# Mutating a nanobody against an ABM domain-containing protein from Rhodopseudomonas

Target sequence: METDQARAIHLKLRCRGPDGQDLIDYLREAAPFYQELPGVTIRLLRNVERPGEFVEIVEYATREAFDADQIRIAEDQQMLKLLGRWRALLTDPPVVEHYEDISTSIG

Starting nanobody (VHH) sequence: QVQLVESGGGLVQAGGSLRLSCAASGFTLSTAIVYWYRQAPGKEREWVAAITKSGSKTEYADSVKGRFTISRDNAKNTVYLQMNSLKPEDTAVYYCYVDNGDDYWGQGTQVTVSA

Predicted structure:
């Protein structure tokens, strides 16, 4: 029986406009919807040296949450609208990296 | 070589219609979510419409809802944007964008709506 390992997706973003305020405003609206799916948490980190650059972190408590969100991303009508708007805020394609959380390996 | 080519733009009077096409070569559109964006002079690019991989669901920006229709013809590897009841504020360069793991943008097609 495999443990149900938590996952995270890091999206490294370069945003239009000074300081990326449009992304912050977007996530204020969108993150509650994203987090309605059980096990999904959104975090946002801003680069202190380049304020228009961010890491959006989507944390999944379980593999099942990740799989469910992949279906939602592909098929949900509200998600389609939100992601269309989200992409317009970026100057470049996001850099996407996938992680598993192995913090228990260090105590 | 992946390429997206938009066509169908032009000059039209307010109230008129245009149909834009986005044809893909070098990959199959049926595996991708397809978006239309537009950018008017001096303005930020904005999202216009999107269609799921299956084509079963579509969404639109509030400013175009009820007037624009996105559709796909997977046999022709093409996505369309039917634009009806055009207004001067719809004047922009229109781009199709494909999310297929990579960033694929077309060159854009100009739509100009005269009063």
């Amino acid at each position: 029986m495999e443990t149900d390992q938590a996952r995270a997706i890091h999206l490294k973003l370069r945003c239009r406009g000074p300081d990326g305020q449009d992304l912050i405003d977007y996530l204020r609206e969108a993150a509650p919807f994203y987090q309605e799916l059980p096990g999904v948490t959104i975090r946002l980190l801003r680069n202190v040296e380049r304020p228009g650059e961010f890491v959006e972190i989507v944390e999944y408590a379980t593999r099942e949450a990740f799989d469910a969100d992949q279906i939602r991303i592909a098929e949900d009508q509200q998600m389609l609208k939100l992601l269309g708007r989200w992409r317009a805020l970026l100057t470049d394609p996001p850099v996407v990296e996938h992680y598993e959380d192995i913090s228990t390996s260090i105590g | 070589q992946v390429q997206l080519v938009e066509s169908g733009g032009g000059l039209v009077q307010a109230g008129g219609s245009l149909r834009l096409s986005c044809a893909a070569s070098g990959f199959t559109l049926s595996t991708a979510i397809v978006y239309w964006y537009r950018q008017a002079p001096g303005k930020e690019r904005e999202w216009v419409a999107a269609i799921t991989k299956s084509g079963s669901k579509t969404e639109y920006a509030d400013s175009v809802k009820g007037r624009f229709t996105i559709s796909r013809d997977n046999a022709k590897n093409t996505v369309y944007l039917q634009m009806n009841s055009l207004k001067p504020e719809d004047t922009a360069v229109y781009y199709c964008y494909v999310d297929n793991g990579d960033d694929y943008w077309g060159q854009g097609t100009q739509v100009t709506v005269s009063a």

The site is mostly helical, running from target Ile73 to Ala88, with Arg16, Pro93 and Pro94 contributed by loops. The nanobody meets it with its CDRs and framework. Numbering is sequential along each chain and follows no antibody scheme.

All structures and binding outcomes here are computed predictions, not measurements. Each round mutates the parent, the best design so far, and is compared with it.

## Round 1: I33N

Binder Ile33, in CDR1, only grazes target Ile73 and Leu80. With asparagine in its place the modelled interface improves, and I33N is carried forward. Asn33 packs against Leu80, while binder Tyr35 gains contact with that leucine and binder Trp105 with target Arg87. A side chain without isoleucine's β-branch may let CDR1 settle closer to the helix.

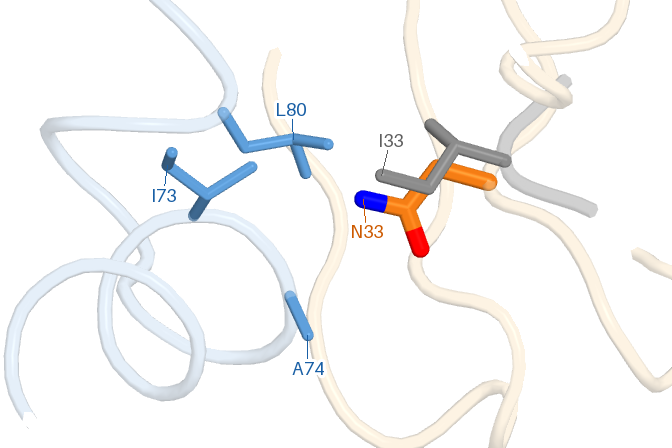
I33N beside target Ile73, Ala74 and Leu80, with the old side chain gray, the new one orange and target residues blue. Each close-up shows one of several predicted models, with close polar atoms joined by dashes; the discussion ignores those that don't recur across predictions.

## Round 2: Y97W

In CDR3, binder Tyr97 packs against target Arg87 and hydrogen-bonds to it. Tryptophan makes the modelled interface deteriorate, so the parent stays. Trp97 keeps the packing but not the hydrogen bond, plausibly because indole offers the arginine no oxygen acceptor. Binder Arg45 also loses a backbone hydrogen bond to target Arg16, and binder Asp62 its salt bridge with target Lys81.

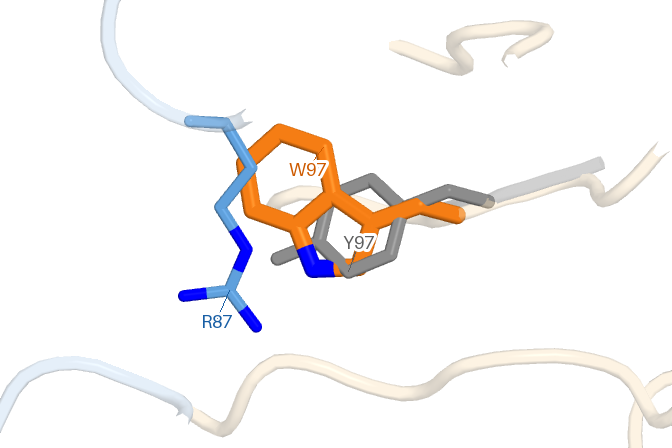
Y97W next to target Arg87.

## Round 3: N33E/T52W/E59T/Y97E

Binder Asn33 and the CDR2 residues Thr52 and Glu59 all touch target Leu80, with Glu59 also reaching Gln77 and Lys81. Binder Tyr97 hydrogen-bonds to target Arg87. The modelled interface deteriorates sharply, and the set is dropped. No reliable binding arrangement emerges. Tryptophan might crowd the helix, but no single mutation can be blamed.

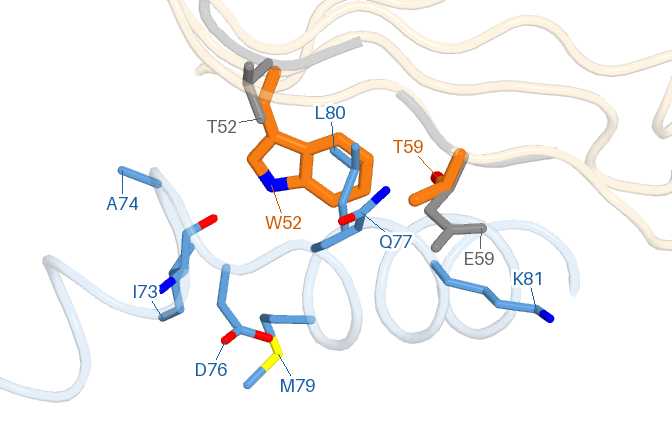
E59T and T52W overlaid on the parent's pose, near target Ile73, Ala74, Gln77, Leu80 and Lys81.

## Round 4: T31S/N33D/S56D/D103S

Binder Thr31 (CDR1) and Ser56 (CDR2) have no lasting target contact, whereas Asn33 rests on target Leu80 and Asp103 (CDR3) on target Pro93. Together the mutations bring a large deterioration in the modelled interface and are discarded. The nanobody's placement becomes uncertain. A charge beside Leu80 or the loss of a CDR3 acid could contribute, but their effects cannot be separated.

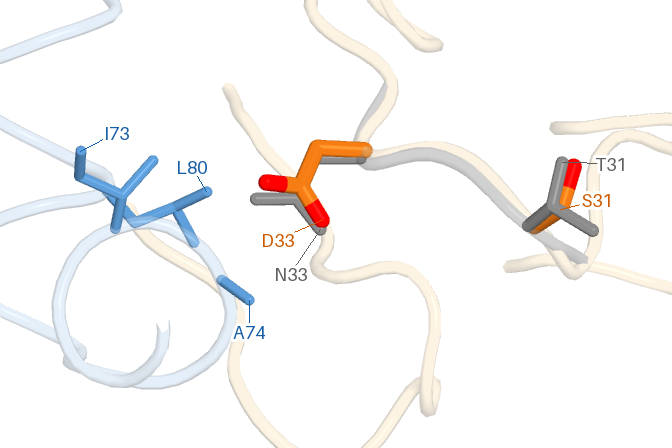
N33D and T31S superimposed on the parent's pose, with target Ile73, Ala74 and Leu80.

## Round 5: Y97E

Glutamate alone now replaces binder Tyr97, the hydrogen-bonding and packing partner of target Arg87. The modelled interface improves, and this variant becomes the parent.

Glu97 forms a salt bridge with Arg87, so charge complementarity is the likely benefit. Binder Tyr35 extends onto target Leu83 and Arg87, and binder Arg45 hydrogen-bonds to the Arg87 backbone. Binder Asp62, Asp103 and Trp105 lose their respective contacts with target Lys81, Pro93 and Arg87. Y97E by itself therefore does not account for round 3.

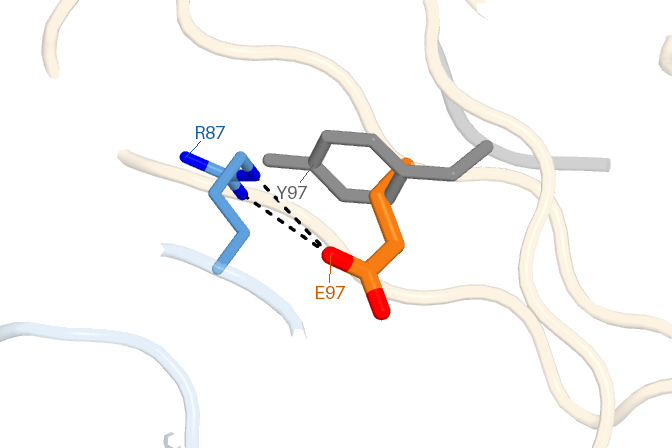
Y97E facing target Arg87.

## Round 6: Y35L/A50G/G101P/D103Y

Binder Tyr35 (CDR1) covers target Leu80, Leu83, Gly84 and Arg87, and Ala50 (CDR2) touches Leu80. In CDR3, Gly101 brushes target Val96, while Asp103 now pairs with Arg87 and lies against target Pro94. The modelled interface deteriorates greatly, leaving the parent in place.

Leu35 and Gly50 hardly reach the helix, Pro101 makes no persistent contact, and binder Asn33 leaves Leu80. Tyr103 lies on target Trp86, Pro94 and Val96 without the salt bridge. Thinner packing around Leu80 is a plausible cause, though the mutations are confounded.

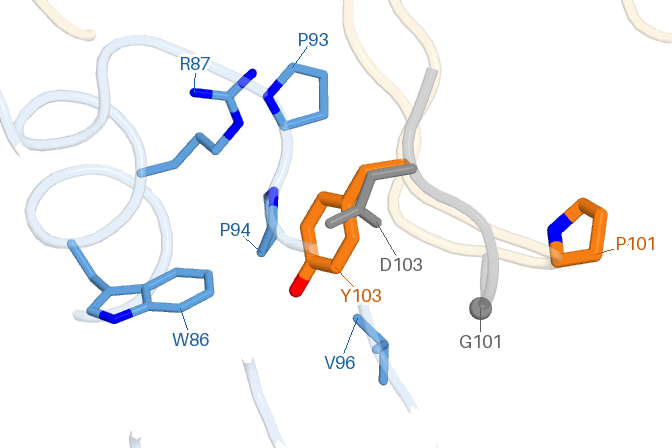
D103Y and G101P with target Trp86, Arg87, Pro93, Pro94 and Val96.

## Round 7: T52I

Binder Thr52 sits against target Ala74 and Leu80. Isoleucine causes a steep deterioration of the modelled interface and is not kept. Ile52 retains those contacts and adds target Glu75, while binder Asp99 gains packing on target Arg87. The contacts do not explain the loss; a small, polar residue may simply suit this spot better.

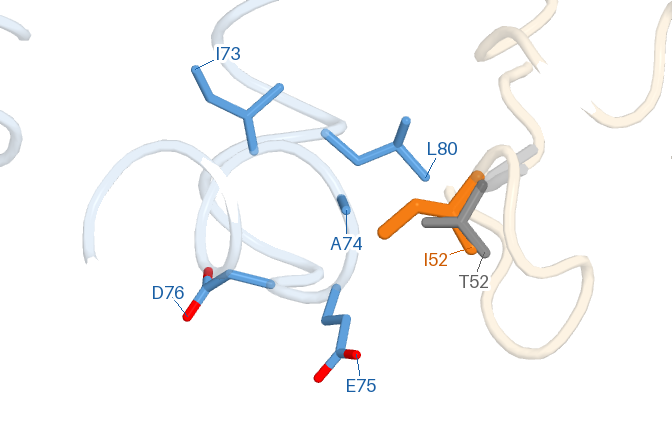
T52I among target Ile73, Ala74, Glu75, Asp76 and Leu80.

## Round 8: D103Y

Tyrosine on its own replaces binder Asp103, which pairs with target Arg87 and touches Pro94. The modelled interface is essentially unchanged, and the parent is retained. Tyr103 spreads over target Leu11, Trp86, Arg87, Pro93, Pro94 and Val96. This broad packing may offset the lost salt bridge, especially with binder Glu97 still available to Arg87. The decline in round 6 thus appears to require at least one of the other mutations.

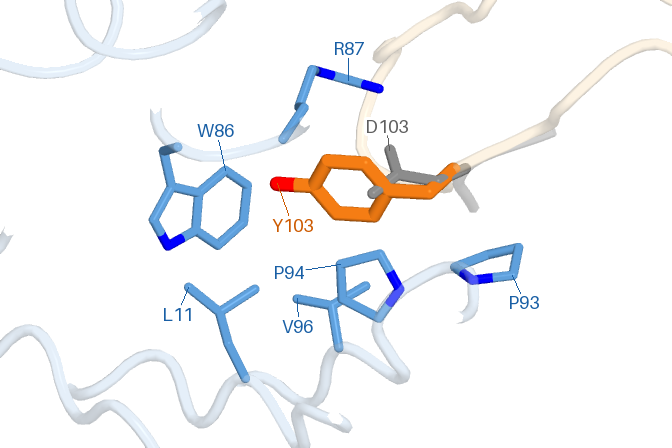
D103Y with target Leu11, Trp86, Arg87, Pro93, Pro94 and Val96.

## Round 9: N33Y

In the current parent, binder Asn33 hydrogen-bonds to the backbone of target Ile73 and packs on Leu80. The modelled interface deteriorates severely with tyrosine, so asparagine remains. The variant has no dependable docked position, suggesting that an aromatic ring is too large for this space.

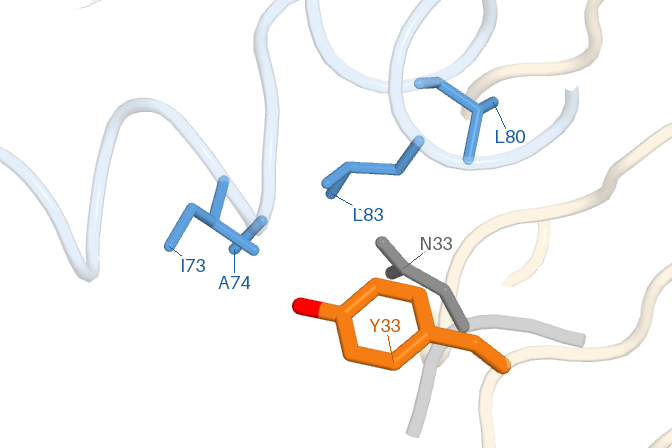
N33Y near target Ile73, Ala74, Leu80 and Leu83.

## Round 10: Y35F/E59A/E97Y/D103E

Binder Tyr35 spans target Leu80, Leu83, Gly84 and Arg87. Binder Glu59 hydrogen-bonds to target Gln77 and packs on it, Leu80 and Lys81. Binder Glu97 and Asp103 both form salt bridges with Arg87, with Asp103 also touching target Pro94. The modelled interface improves, and all four mutations pass into the new parent.

Phe35 keeps Leu80, Leu83 and Gly84, and Ala59 keeps Leu80 and Lys81. Tyr97 packs against Arg87, now joined by binder Trp105, while Glu103 holds the salt bridge and touches target Pro93. Less polar groups may suit the leucine patch, and the longer acid at 103 may free position 97 for packing. No mutation can be credited individually.

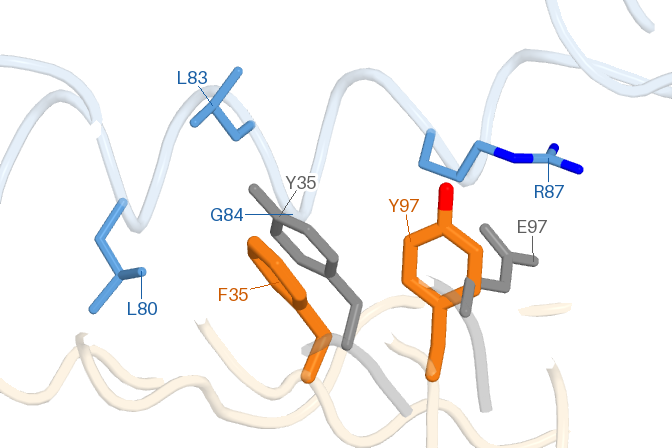
Y35F and E97Y against target Leu80, Leu83, Gly84 and Arg87.

## Round 11: E103I

Binder Glu103 pairs with target Arg87 and rests on Pro93. On changing it to isoleucine, the modelled interface deteriorates heavily, and the mutation is rejected. Ile103 packs on target Pro93 and Pro94 but cannot form the salt bridge, and binder Arg45 now lies near the like-charged Arg87. Unlike in round 8, there is neither an acid at 97 nor broad aromatic packing at 103, which may explain the greater cost.

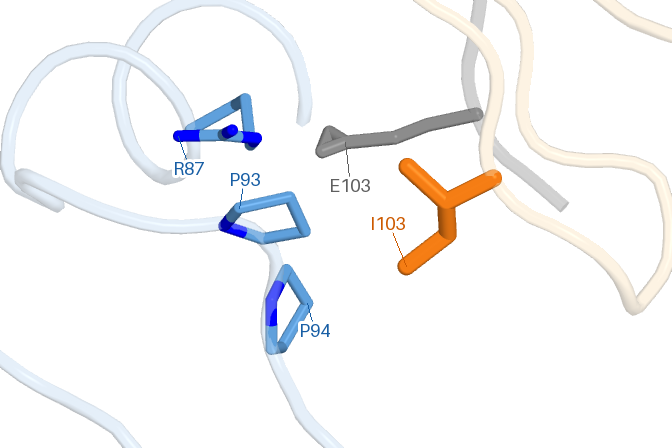
E103I beside target Arg87, Pro93 and Pro94.

## Round 12: N33A

Alanine replaces binder Asn33, with its hydrogen bond to the target Ile73 backbone and its packing on Leu80. The modelled interface holds roughly level, and the parent keeps Asn33. Ala33 lacks the hydrogen bond and only skims Leu80. Taken with isoleucine and tyrosine, this suggests that a compact side chain matters more here than the bond.

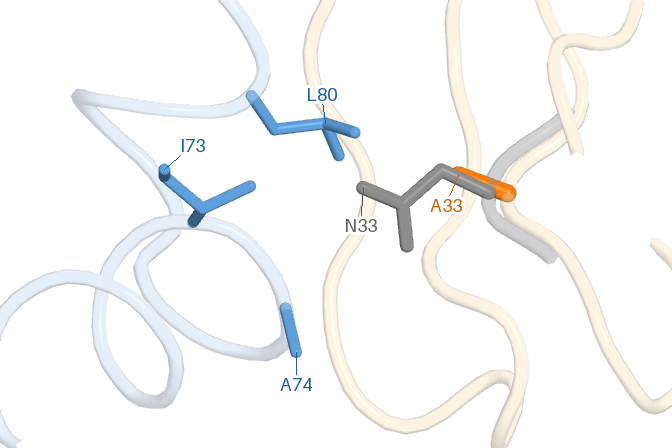
N33A with target Ile73, Ala74 and Leu80.

## Round 13: S54N

Binder Ser54, in CDR2, has no stable contact with the target. Asparagine leaves the modelled interface much as it was and is not adopted. Asn54 finds no regular partner either, consistent with a position outside the binding surface.

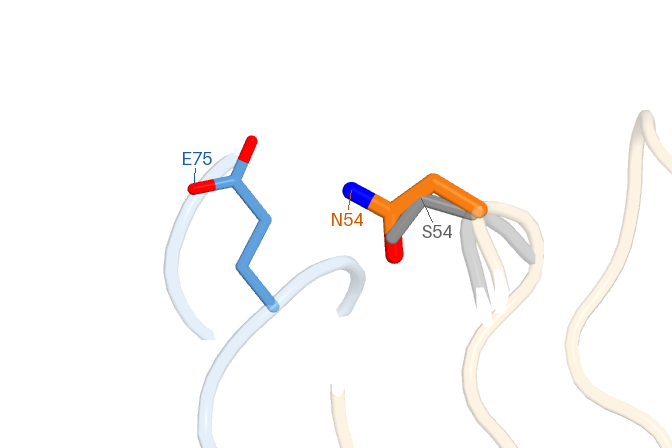
S54N and target Glu75.

## Round 14: E103R

Arginine reverses the charge of binder Glu103, the partner of target Arg87 and Pro93. A large deterioration of the modelled interface follows, and Glu103 stays. Arg103 packs on target Pro93 and Pro94, but the salt bridge is gone. As with isoleucine, proline contacts seem insufficient compensation, and a positive charge near Arg87 may add repulsion.

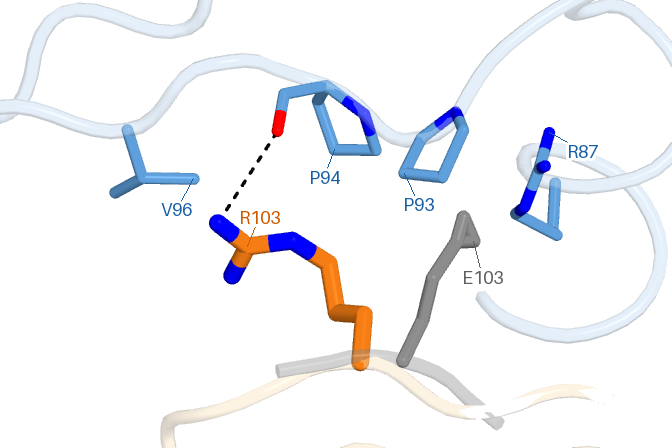
E103R with target Arg87, Pro93, Pro94 and Val96.

## Round 15: A59R

Binder Ala59 lies against target Leu80 and Lys81. With arginine there, the modelled interface deteriorates drastically, and the parent stands. No trustworthy pose is obtained. Since the fairly long glutamate was accommodated earlier, positive charge beside Lys81 is a likely factor, perhaps compounded by bulk.

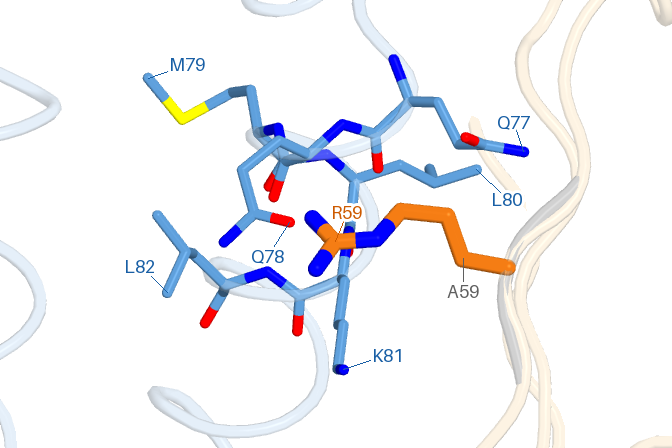
A59R overlaid on the parent's pose, beside target residues Gln77 to Leu82.

## Round 16: S54A

Alanine removes the hydroxyl of binder Ser54, which has no consistent target partner. The modelled interface shows no appreciable change, so serine is retained. Like asparagine, Ala54 stays out of steady contact, suggesting that this position contributes little.

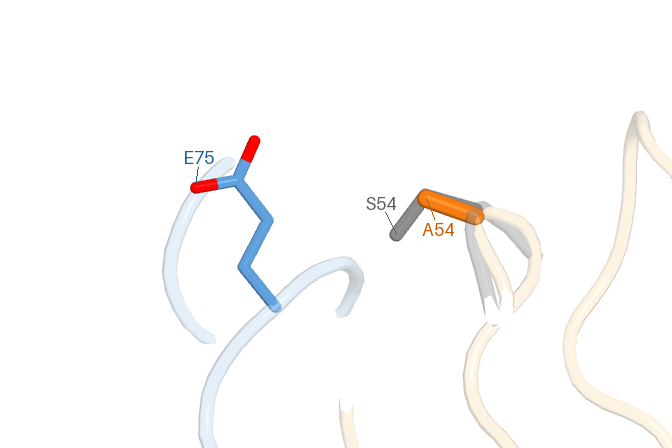
S54A and target Glu75.

## The final design

The best design is the round 10 variant, carrying I33N/Y35F/E59A/D103E relative to the start, with position 97 back at tyrosine. Its modelled interface is greatly improved over the starting one and is predicted with confidence.

Final sequence: QVQLVESGGGLVQAGGSLRLSCAASGFTLSTANVFWYRQAPGKEREWVAAITKSGSKTAYADSVKGRFTISRDNAKNTVYLQMNSLKPEDTAVYYCYVDNGDEYWGQGTQVTVSA

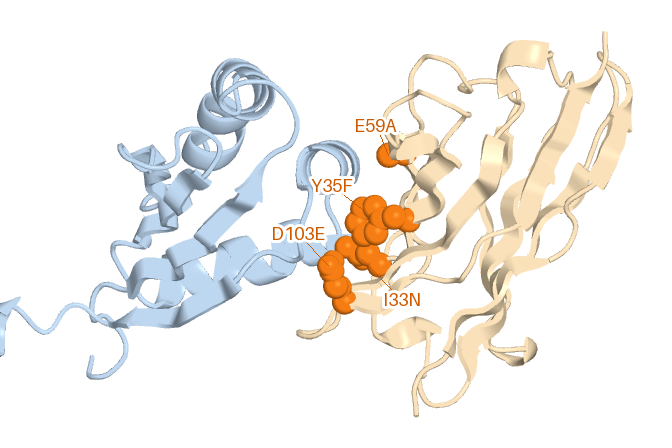
The final complex, with the target pale blue, the binder pale orange and side chains that differ from the start as orange spheres.

## What the target wants from a binder

The predictions favor close, uncrowded packing around target Leu80. On the binder, this means a compact residue at 33 (asparagine or alanine), threonine over isoleucine at 52, and an aromatic ring at 35 across target Leu80, Leu83 and Gly84. Alanines at 50 and 59 complete the patch. Support for the choices at 35, 50 and the alanine at 59 comes only from combined mutations.

At target Arg87, the predictions favor an acidic partner in CDR3. Glu97 serves in one background; the best design uses Glu103, with binder Tyr97 and Trp105 packing on the arginine. Tyrosine at 103 is tolerated alongside Glu97.

Binder framework residues Tyr37 and Trp47 cover the helix around target Gly84, and binder Lys57 and Thr58 engage target Gln77, though none is tested by mutation. Binder position 54 appears permissive. The predictions argue against tyrosine at 33, tryptophan at 97, arginine at 59 beside target Lys81, and isoleucine or arginine in place of the Glu103 that pairs with Arg87.